# Side-chain changes in a minibinder for an HNH endonuclease

The target is an HNH endonuclease from Eubacteriales, possibly a single domain of it.

Target sequence: MQYDPNKWPACWILELIAQDRLHEFYTSGLWLRARARALRNQHRECQRCKARGLIVTEGDRREDGSVVYLTVHHVNRVRERPDLALMEYTPGGKRNLEVLCDSCHWHEHHKAAAVKYPERW

Starting binder sequence: NSESEELLKELKQEYEFFRSALAKLIELIEKIIEKGEADDEEAELVEIIIDYIKSVLHPMSNIIKRLRKAQ

In silico complex, binder last:
């Protein structure tokens, strides 16, 4: 396996998963601080839109009246890689916490497989 | 219909995260009030939780708009 399940934070998160309490990770101070750092480091801008030359940030209003919000997307799913859950970058240097607008976040979750239980935040 | 069911599922999920974050904020503020002061870590965490709550409110608003269109 690619990580030690007995090493923190994996051991903590795996216990939450086993008890159907993963929501506690997403409202934990550790996650919320990591989320805040990712938002700050990525300038509160959707990174996929930025790669296309567009600046999209929270509060922007769309033509249909909806308001843009930002999420912090786990490139490596928390359930599969709990060891990476708090890391903005993997040890190999790839981004793991990616700031996305709601539109890009939706497309990411729907392009890979049928939508079942998308992870948010 | 299937679209409305999916939207209600999403709304419930956002609502649960909102409730959890709000409860945490209330508890933190009550502790600050009881001791009469906030240290730097507490002040930072208050701002972080408030920012998170704002980000959850947007998707709930958008979901409600979509539910109304699906009716």
């Amino acid at each position: 396996m690619q990580y030690d399940p007995n090493k923190w934070p994996a051991c903590w998160i795996l216990e939450l998963i086993a008890q159907d309490r993963l929501h506690e990770f997403y409202t934990s101070g550790l996650w919320l601080r990591a989320r805040a750092r990712a938002l700050r480091n990525q300038h509160r801008e959707c990174q996929r839109c930025k790669a296309r030359g567009l600046i999209v940030t929270e509060g922007d209003r769309r033509e249909d009246g909806s308001v843009v919000y930002l999420t912090v997307h786990h490139v490596n799913r928390v359930r599969e890689r709990p060891d990476l859950a708090l890391m903005e970058y993997t040890p190999g240097g790839k981004r793991n916490l990616e700031v996305l607008c709601d539109s890009c976040h939706w497309h990411e979750h729907h392009k890979a497989a049928a939508v079942k239980y998308p992870e948010r935040w | 219909n299937s679209e409305s069911e999916e939207l209600l599922k999403e709304l419930k999920q956002e609502y649960e995260f909102f409730r959890s974050a709000l409860a945490k904020l209330i508890e933190l503020i009550e502790k600050i009030i009881e001791k009469g002061e906030a240290d730097d870590e507490e002040a930072e965490l208050v701002e972080i939780i408030i920012d998170y709550i704002k980000s959850v409110l947007h998707p709930m608003s958008n979901i409600i708009k979509r539910l109304r269109k699906a009716q």

Every structure and binding effect described here is a computational prediction, with no measurement behind it.

## P59E

The predicted binding outlook for P59E is strongly positive. In the binder's second helix, P59 rests against Y69 on a target strand. Glutamate keeps that contact and adds a hydrogen bond to the tyrosine. Proline also tends to distort helices, so the gain may reflect both the new bond and a more regular backbone.

Elsewhere, binder E10 and S20 gain hydrogen bonds to target H110 and T27, respectively, and binder R66 meets target W106, while binder H58 leaves target V67. This variant becomes the working design.

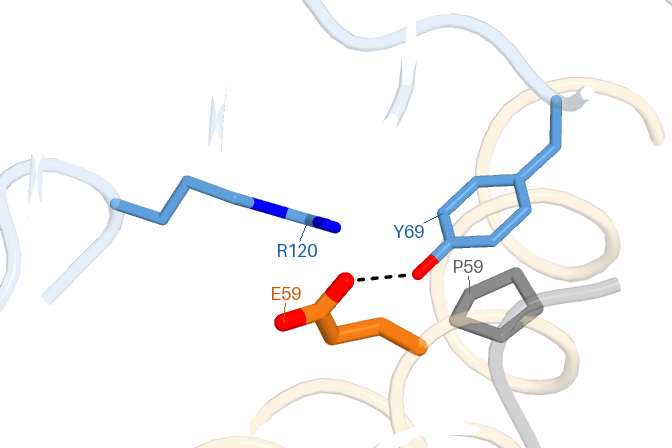
P59E beside target Y69 and R120, with the old side chain in gray, the new one in orange and target residues in blue. Throughout, dashed lines are the polar contacts of just the one model drawn; only those that persist from model to model count as bonds in the text.

## S55T

Next comes S55T, which leaves predicted binding about where it is. Binder S55, in the second helix, forms a hydrogen bond with target R35, and threonine does the same. The hydroxyl group survives, and the added methyl appears to be tolerated without contributing anything. The working design keeps serine.

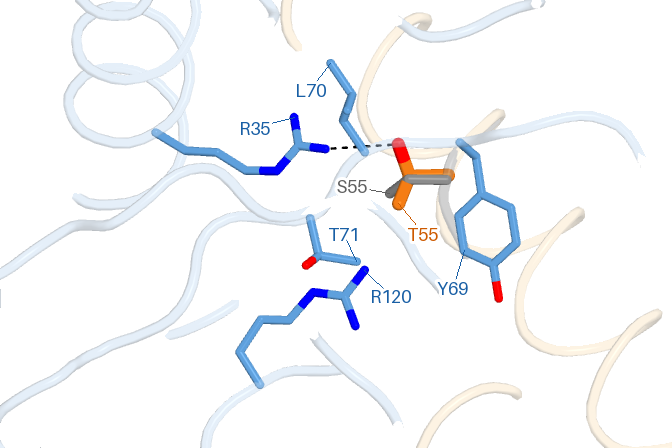
S55T with target R35, Y69, L70, T71 and R120.

## E14D

The E14D variant is predicted to bind less tightly than the working design. Binder E14, in the first helix, forms a salt bridge with target R120 in the starting design. In this comparison, however, neither glutamate nor aspartate holds a consistent contact, so the contacts do not explain the loss. Aspartate's shorter reach or poorer fit to a helix could be responsible. E14 stays.

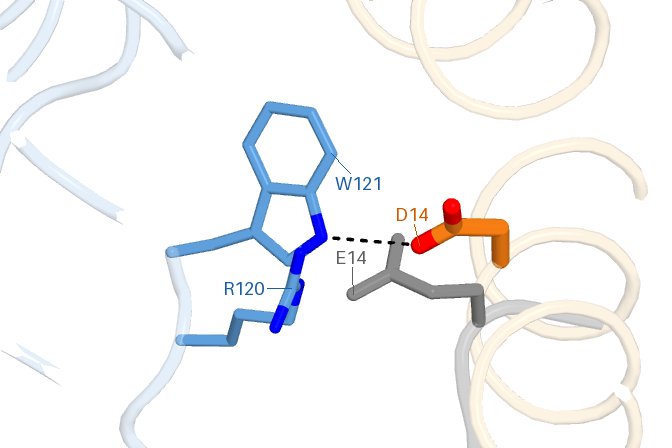
E14D near target R120 and W121.

## E6R, A21L and L45M

With E6R, A21L and L45M together, predicted binding comes out stronger. In the binder's first helix, E6 has no lasting contact, and arginine only grazes target H110 and V115. Leucine at 21 sits against target T27, which alanine hardly reaches. In the second helix, L45 just brushes target R33, whereas methionine lies along both L32 and R33 of that target helix.

The binder's first helix also adjusts: Q13 gains contact with target P118, E16 with target W121, and F17 trades target H23 for T27. Binder S20 loses its hold on T27, including the hydrogen bond. Fuller nonpolar contact may explain the gain, but no single change can be credited. All three enter the working design.

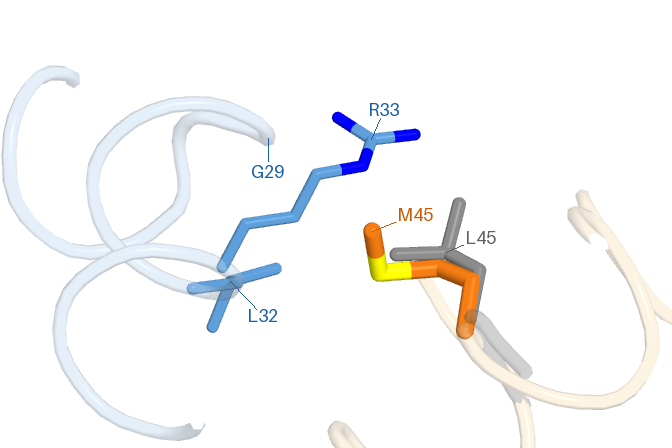
L45M with target G29, L32 and R33.

## E10A, Q13L and F17M

For E10A, Q13L and F17M combined, the modelled binding outlook is negative. All three lie in the binder's first helix. E10 skims target W106, while alanine meets target W121 instead. Leucine at 13 keeps glutamine's contact with W121 but loses target P118. Methionine at 17 touches the same target residues as phenylalanine: Y26, T27 and R120. Binder E14 also replaces binder E16 against W121.

A flexible methionine may fill the site less well than a flat ring, or removing the glutamate may be costly, but this variant cannot separate the effects. None of the changes is kept.

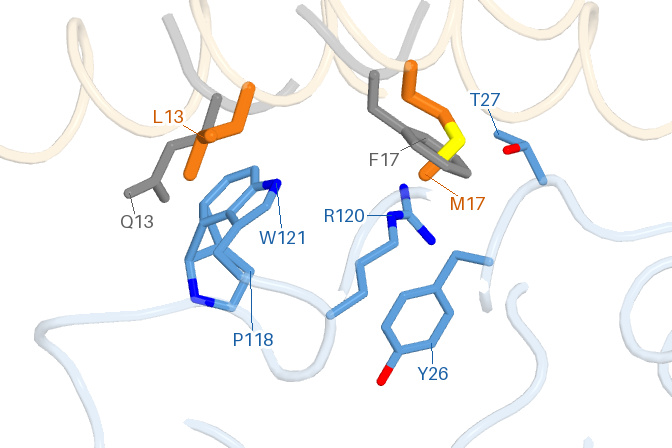
F17M and Q13L among target Y26, T27, P118, R120 and W121.

## R66F

Consider R66F, which makes no real difference to predicted binding. Near the end of the binder's second helix, R66 lies against target W106, and phenylalanine takes over that contact. Both side chains can associate with a tryptophan ring, so this may be an even trade. The working design retains arginine.

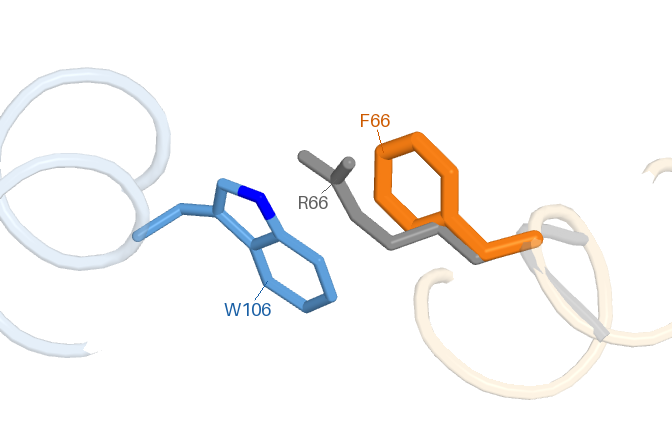
R66F next to target W106.

## M45S

The M45S variant is expected to bind about as tightly as the working design. Binder M45 covers target L32 and R33, whereas the small serine makes no persistent contact. That contact therefore seems dispensable here, which cautions against crediting L45M with the earlier gain. Serine offers no advantage, so methionine stays.

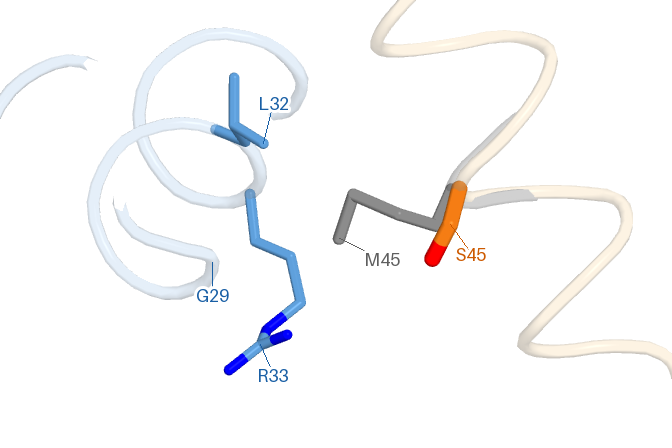
M45S facing target G29, L32 and R33.

## Q13A

With Q13A, computed binding comes out about equal to the working design's. Binder Q13 lies against P118 and W121 in a loop near the target's C-terminus. Alanine gives up both, and binder E16 also parts from W121. These contacts apparently add little, perhaps because the loop is mobile. The change is not adopted.

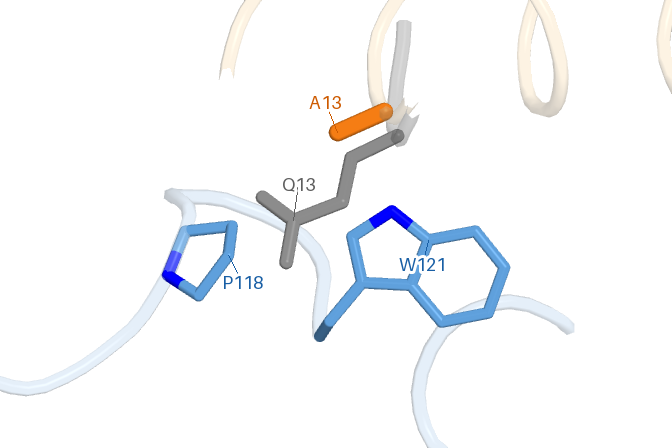
Q13A near target P118 and W121.

## L21H

The predicted binding outlook for L21H is neutral. Binder L21 rests against target T27. Histidine keeps that contact, extends to target Y26 and forms a hydrogen bond with its backbone. Meanwhile, binder Q13 and E16 lose their contacts with the target's C-terminal loop.

The gains and losses may cancel, although Q13A suggests that those loop contacts are worth little. Alternatively, the new hydrogen bond may only repay the cost of displacing water from its polar partners. Leucine remains.

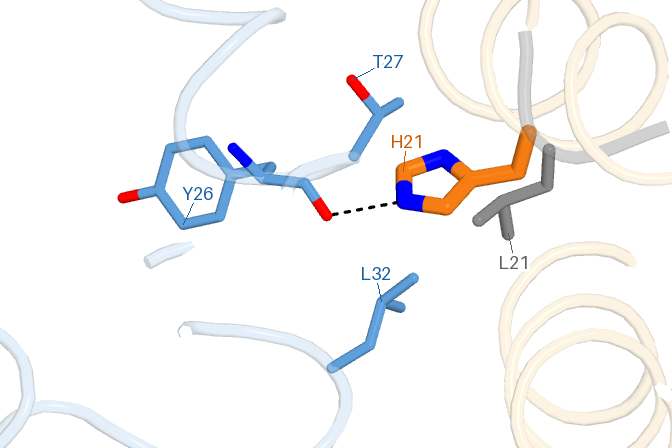
L21H with target Y26, T27 and L32.

## D51A

Turning to D51A, the change badly hurts predicted binding. Binder D51, in the second helix, forms salt bridges with target R35 and R44, despite the like charge of target E58 nearby. Alanine loses these bridges and holds no contact in their place.

The binder shifts on the target. Its M45, I48 and Y52 pick up target G29, R33 and W121, respectively, while its Q13 and E16 leave the C-terminal loop. The new contacts do not make up the loss, which suggests that the aspartate anchors the binder to the arginines. D51 is retained.

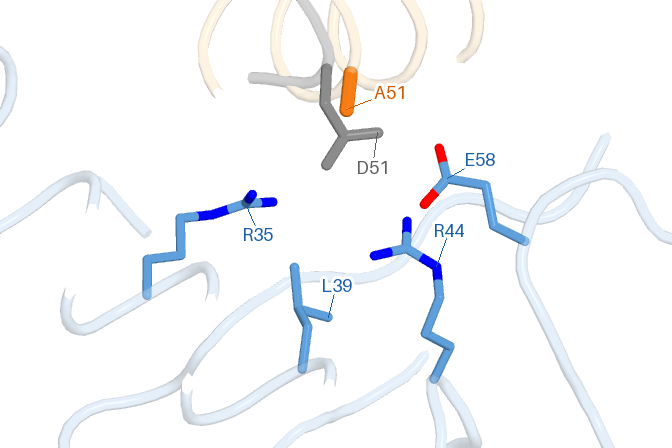
D51A amid target R35, L39, R44 and E58.

## Q13L

On its own, Q13L gives a variant predicted to bind about as tightly as the working design. Leucine preserves binder Q13's contacts with target P118 and W121, with no apparent reward for being more hydrophobic. Together with Q13A, this marks the position as tolerant. It also suggests that the earlier loss with E10A, Q13L and F17M arises from one or both of the other changes, or from the combination. Glutamine stays.

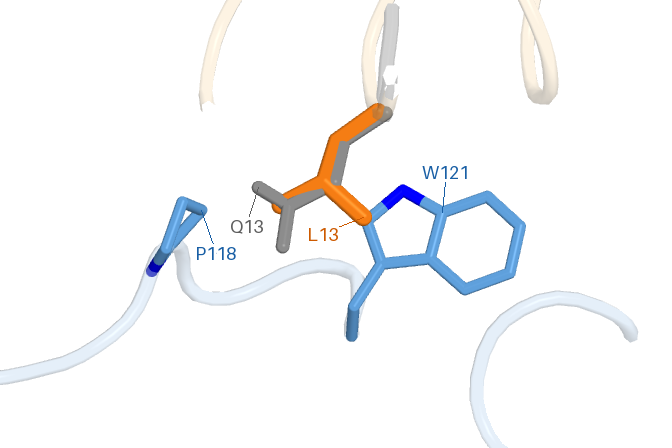
Q13L beside target P118 and W121.

## D51R

With D51R, predicted binding comes out far weaker. Binder D51's salt bridges to target R35 and R44 cannot form with arginine, and the variant finds no reliable placement on the target, so its contacts cannot be described. A bulky positive side chain would plausibly repel those arginines, and target E58 offers no evident rescue. Both replacements at 51 point to a need for negative charge, and the working design keeps aspartate.

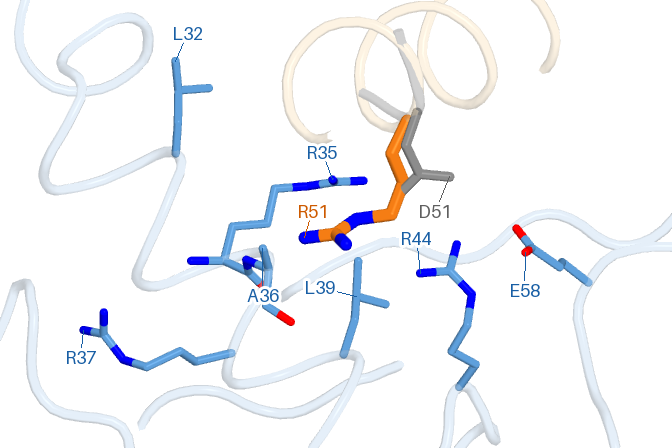
D51R, with the variant overlaid on the working design's pose, near target R35, L39, R44 and E58.

## R66K

The computed binding outlook for R66K is neutral. Lysine preserves the charge of binder R66 but loses its contact with target W106. Binder M45, I48 and H58 gain contacts with target G29, R33 and V67, respectively, while binder Q13, E16 and L21 lose target P118, W121 and T27. Either arginine's contact contributes little or these adjustments offset its loss. The working design is unchanged.

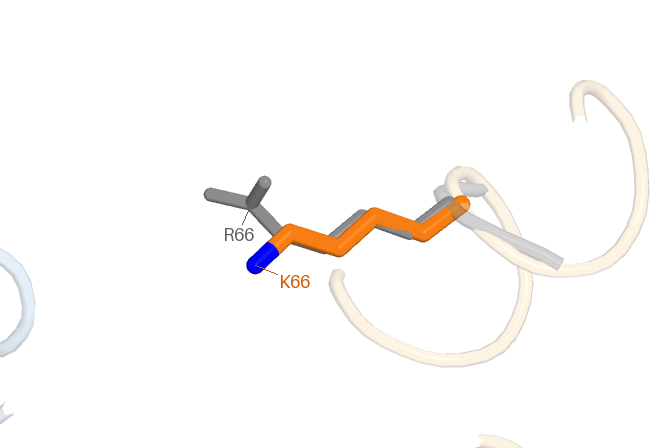
R66K, with the previous binder overlaid on the new pose and no target residue close enough to be drawn.

## L7I, L21A and E59R

Now take L7I, L21A and E59R, which together sharply weaken predicted binding. In the binder's first helix, isoleucine at 7 loses leucine's faint contact with target W106, and alanine at 21 loses target T27. In the second helix, arginine at 59 still lies against target Y69 but lacks glutamate's hydrogen bond.

The binder moves: its F17 swaps target T27 for H23, its S20 regains the hydrogen bond to T27, and its Q13 and E16 lose target P118 and W121. Given the benefit of P59E, losing the glutamate is a reasonable suspect, although the other changes may share the blame. All three are discarded.

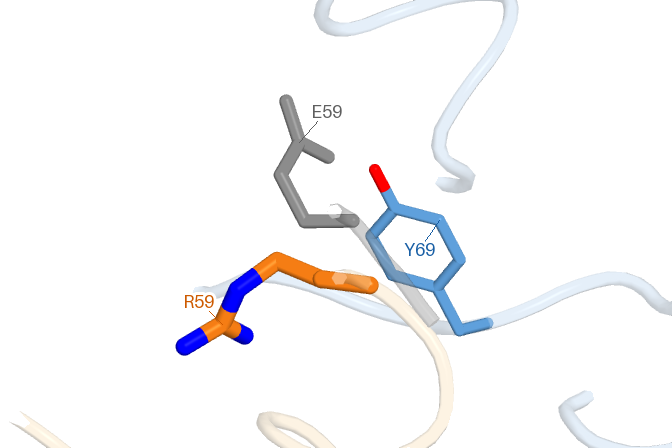
E59R beside target Y69.

## R66H

The R66H variant is predicted to bind more tightly than the working design. Histidine keeps binder R66's contact with target W106, and binder I63, a helical turn away, now joins it against the tryptophan. A compact ring may let this end of the helix settle closer. Aromatic character alone is an unlikely explanation, since phenylalanine brings no gain, and lysine shows that merely removing arginine is not enough. R66H joins the working design.

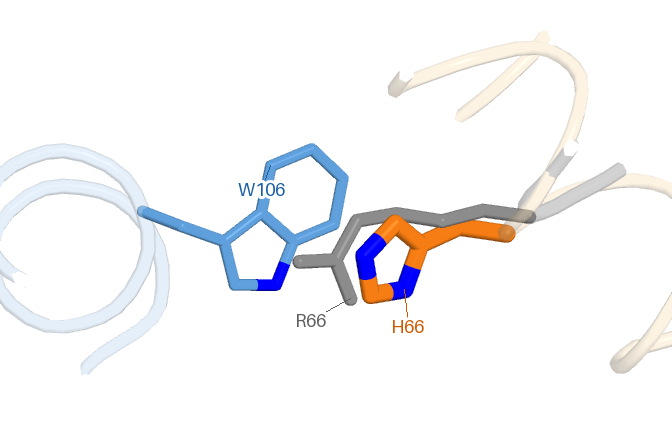
R66H next to target W106.

## M45Q, I48S and H58Y

With M45Q, I48S and H58Y, modelled binding comes out much weaker. All three sit in the binder's second helix. M45 contacts target L32 and R33, but glutamine only grazes target G29 and L32. I48 nestles against target L32 and A36, whereas serine only skims them and R35. Tyrosine at 58 keeps histidine's contact with target Y69. Binder S55 also loses a hydrogen bond to the backbone of target L70.

Since position 45 tolerates serine, the loss of isoleucine's nonpolar bulk at 48 is a plausible cause, though it is not tested alone. These changes are not carried forward.

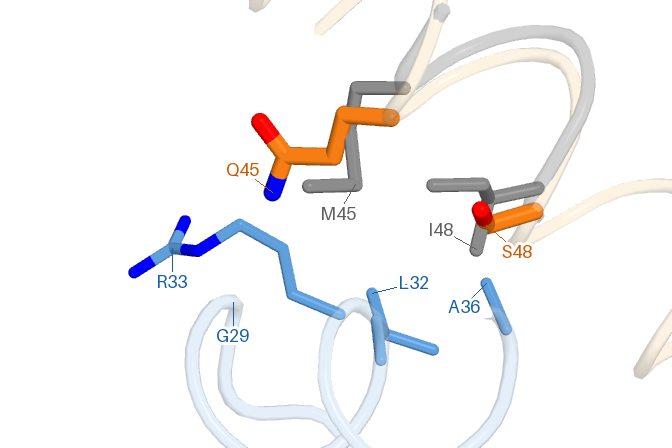
I48S and M45Q facing target G29, L32, R33 and A36.

## The final design

The best design overall carries E6R, A21L, L45M, P59E and R66H. It is predicted to bind far better than the starting binder, and its interface is modelled with confidence.

Final binder sequence: NSESERLLKELKQEYEFFRSLLAKLIELIEKIIEKGEADDEEAEMVEIIIDYIKSVLHEMSNIIKHLRKAQ

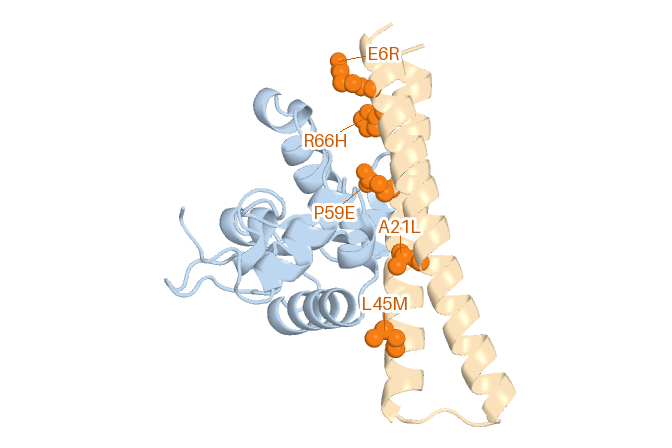
The whole final complex, with the target in pale blue, the binder in pale orange and side chains that differ from the start as orange spheres.

## What this target wants from a binder

The predictions most clearly favor particular side chains along the binder's second helix: aspartate at 51 to pair with target R35 and R44, glutamate at 59 to hydrogen-bond with target Y69, and histidine at 66, beside binder I63, to meet target W106. They also appear to favor nonpolar cover for target L32, supplied by binder I48, I49 and Y52, although none of these is changed alone.

In the binder's first helix, the predictions favor glutamate over aspartate at 14, where the final model shows a salt bridge with target R120. Binder F17, against target Y26, T27 and R120, and binder E10, bonded to target H110, seem worth keeping on less direct evidence. There is more freedom at binder positions 13 and 45, while 21 accepts leucine or histidine and 55 accepts serine or threonine.

Above all, the predictions argue against removing or reversing the negative charge at binder position 51. They also disfavor proline at 59 and, judging only from combined changes, arginine at 59 or a small polar side chain at 48.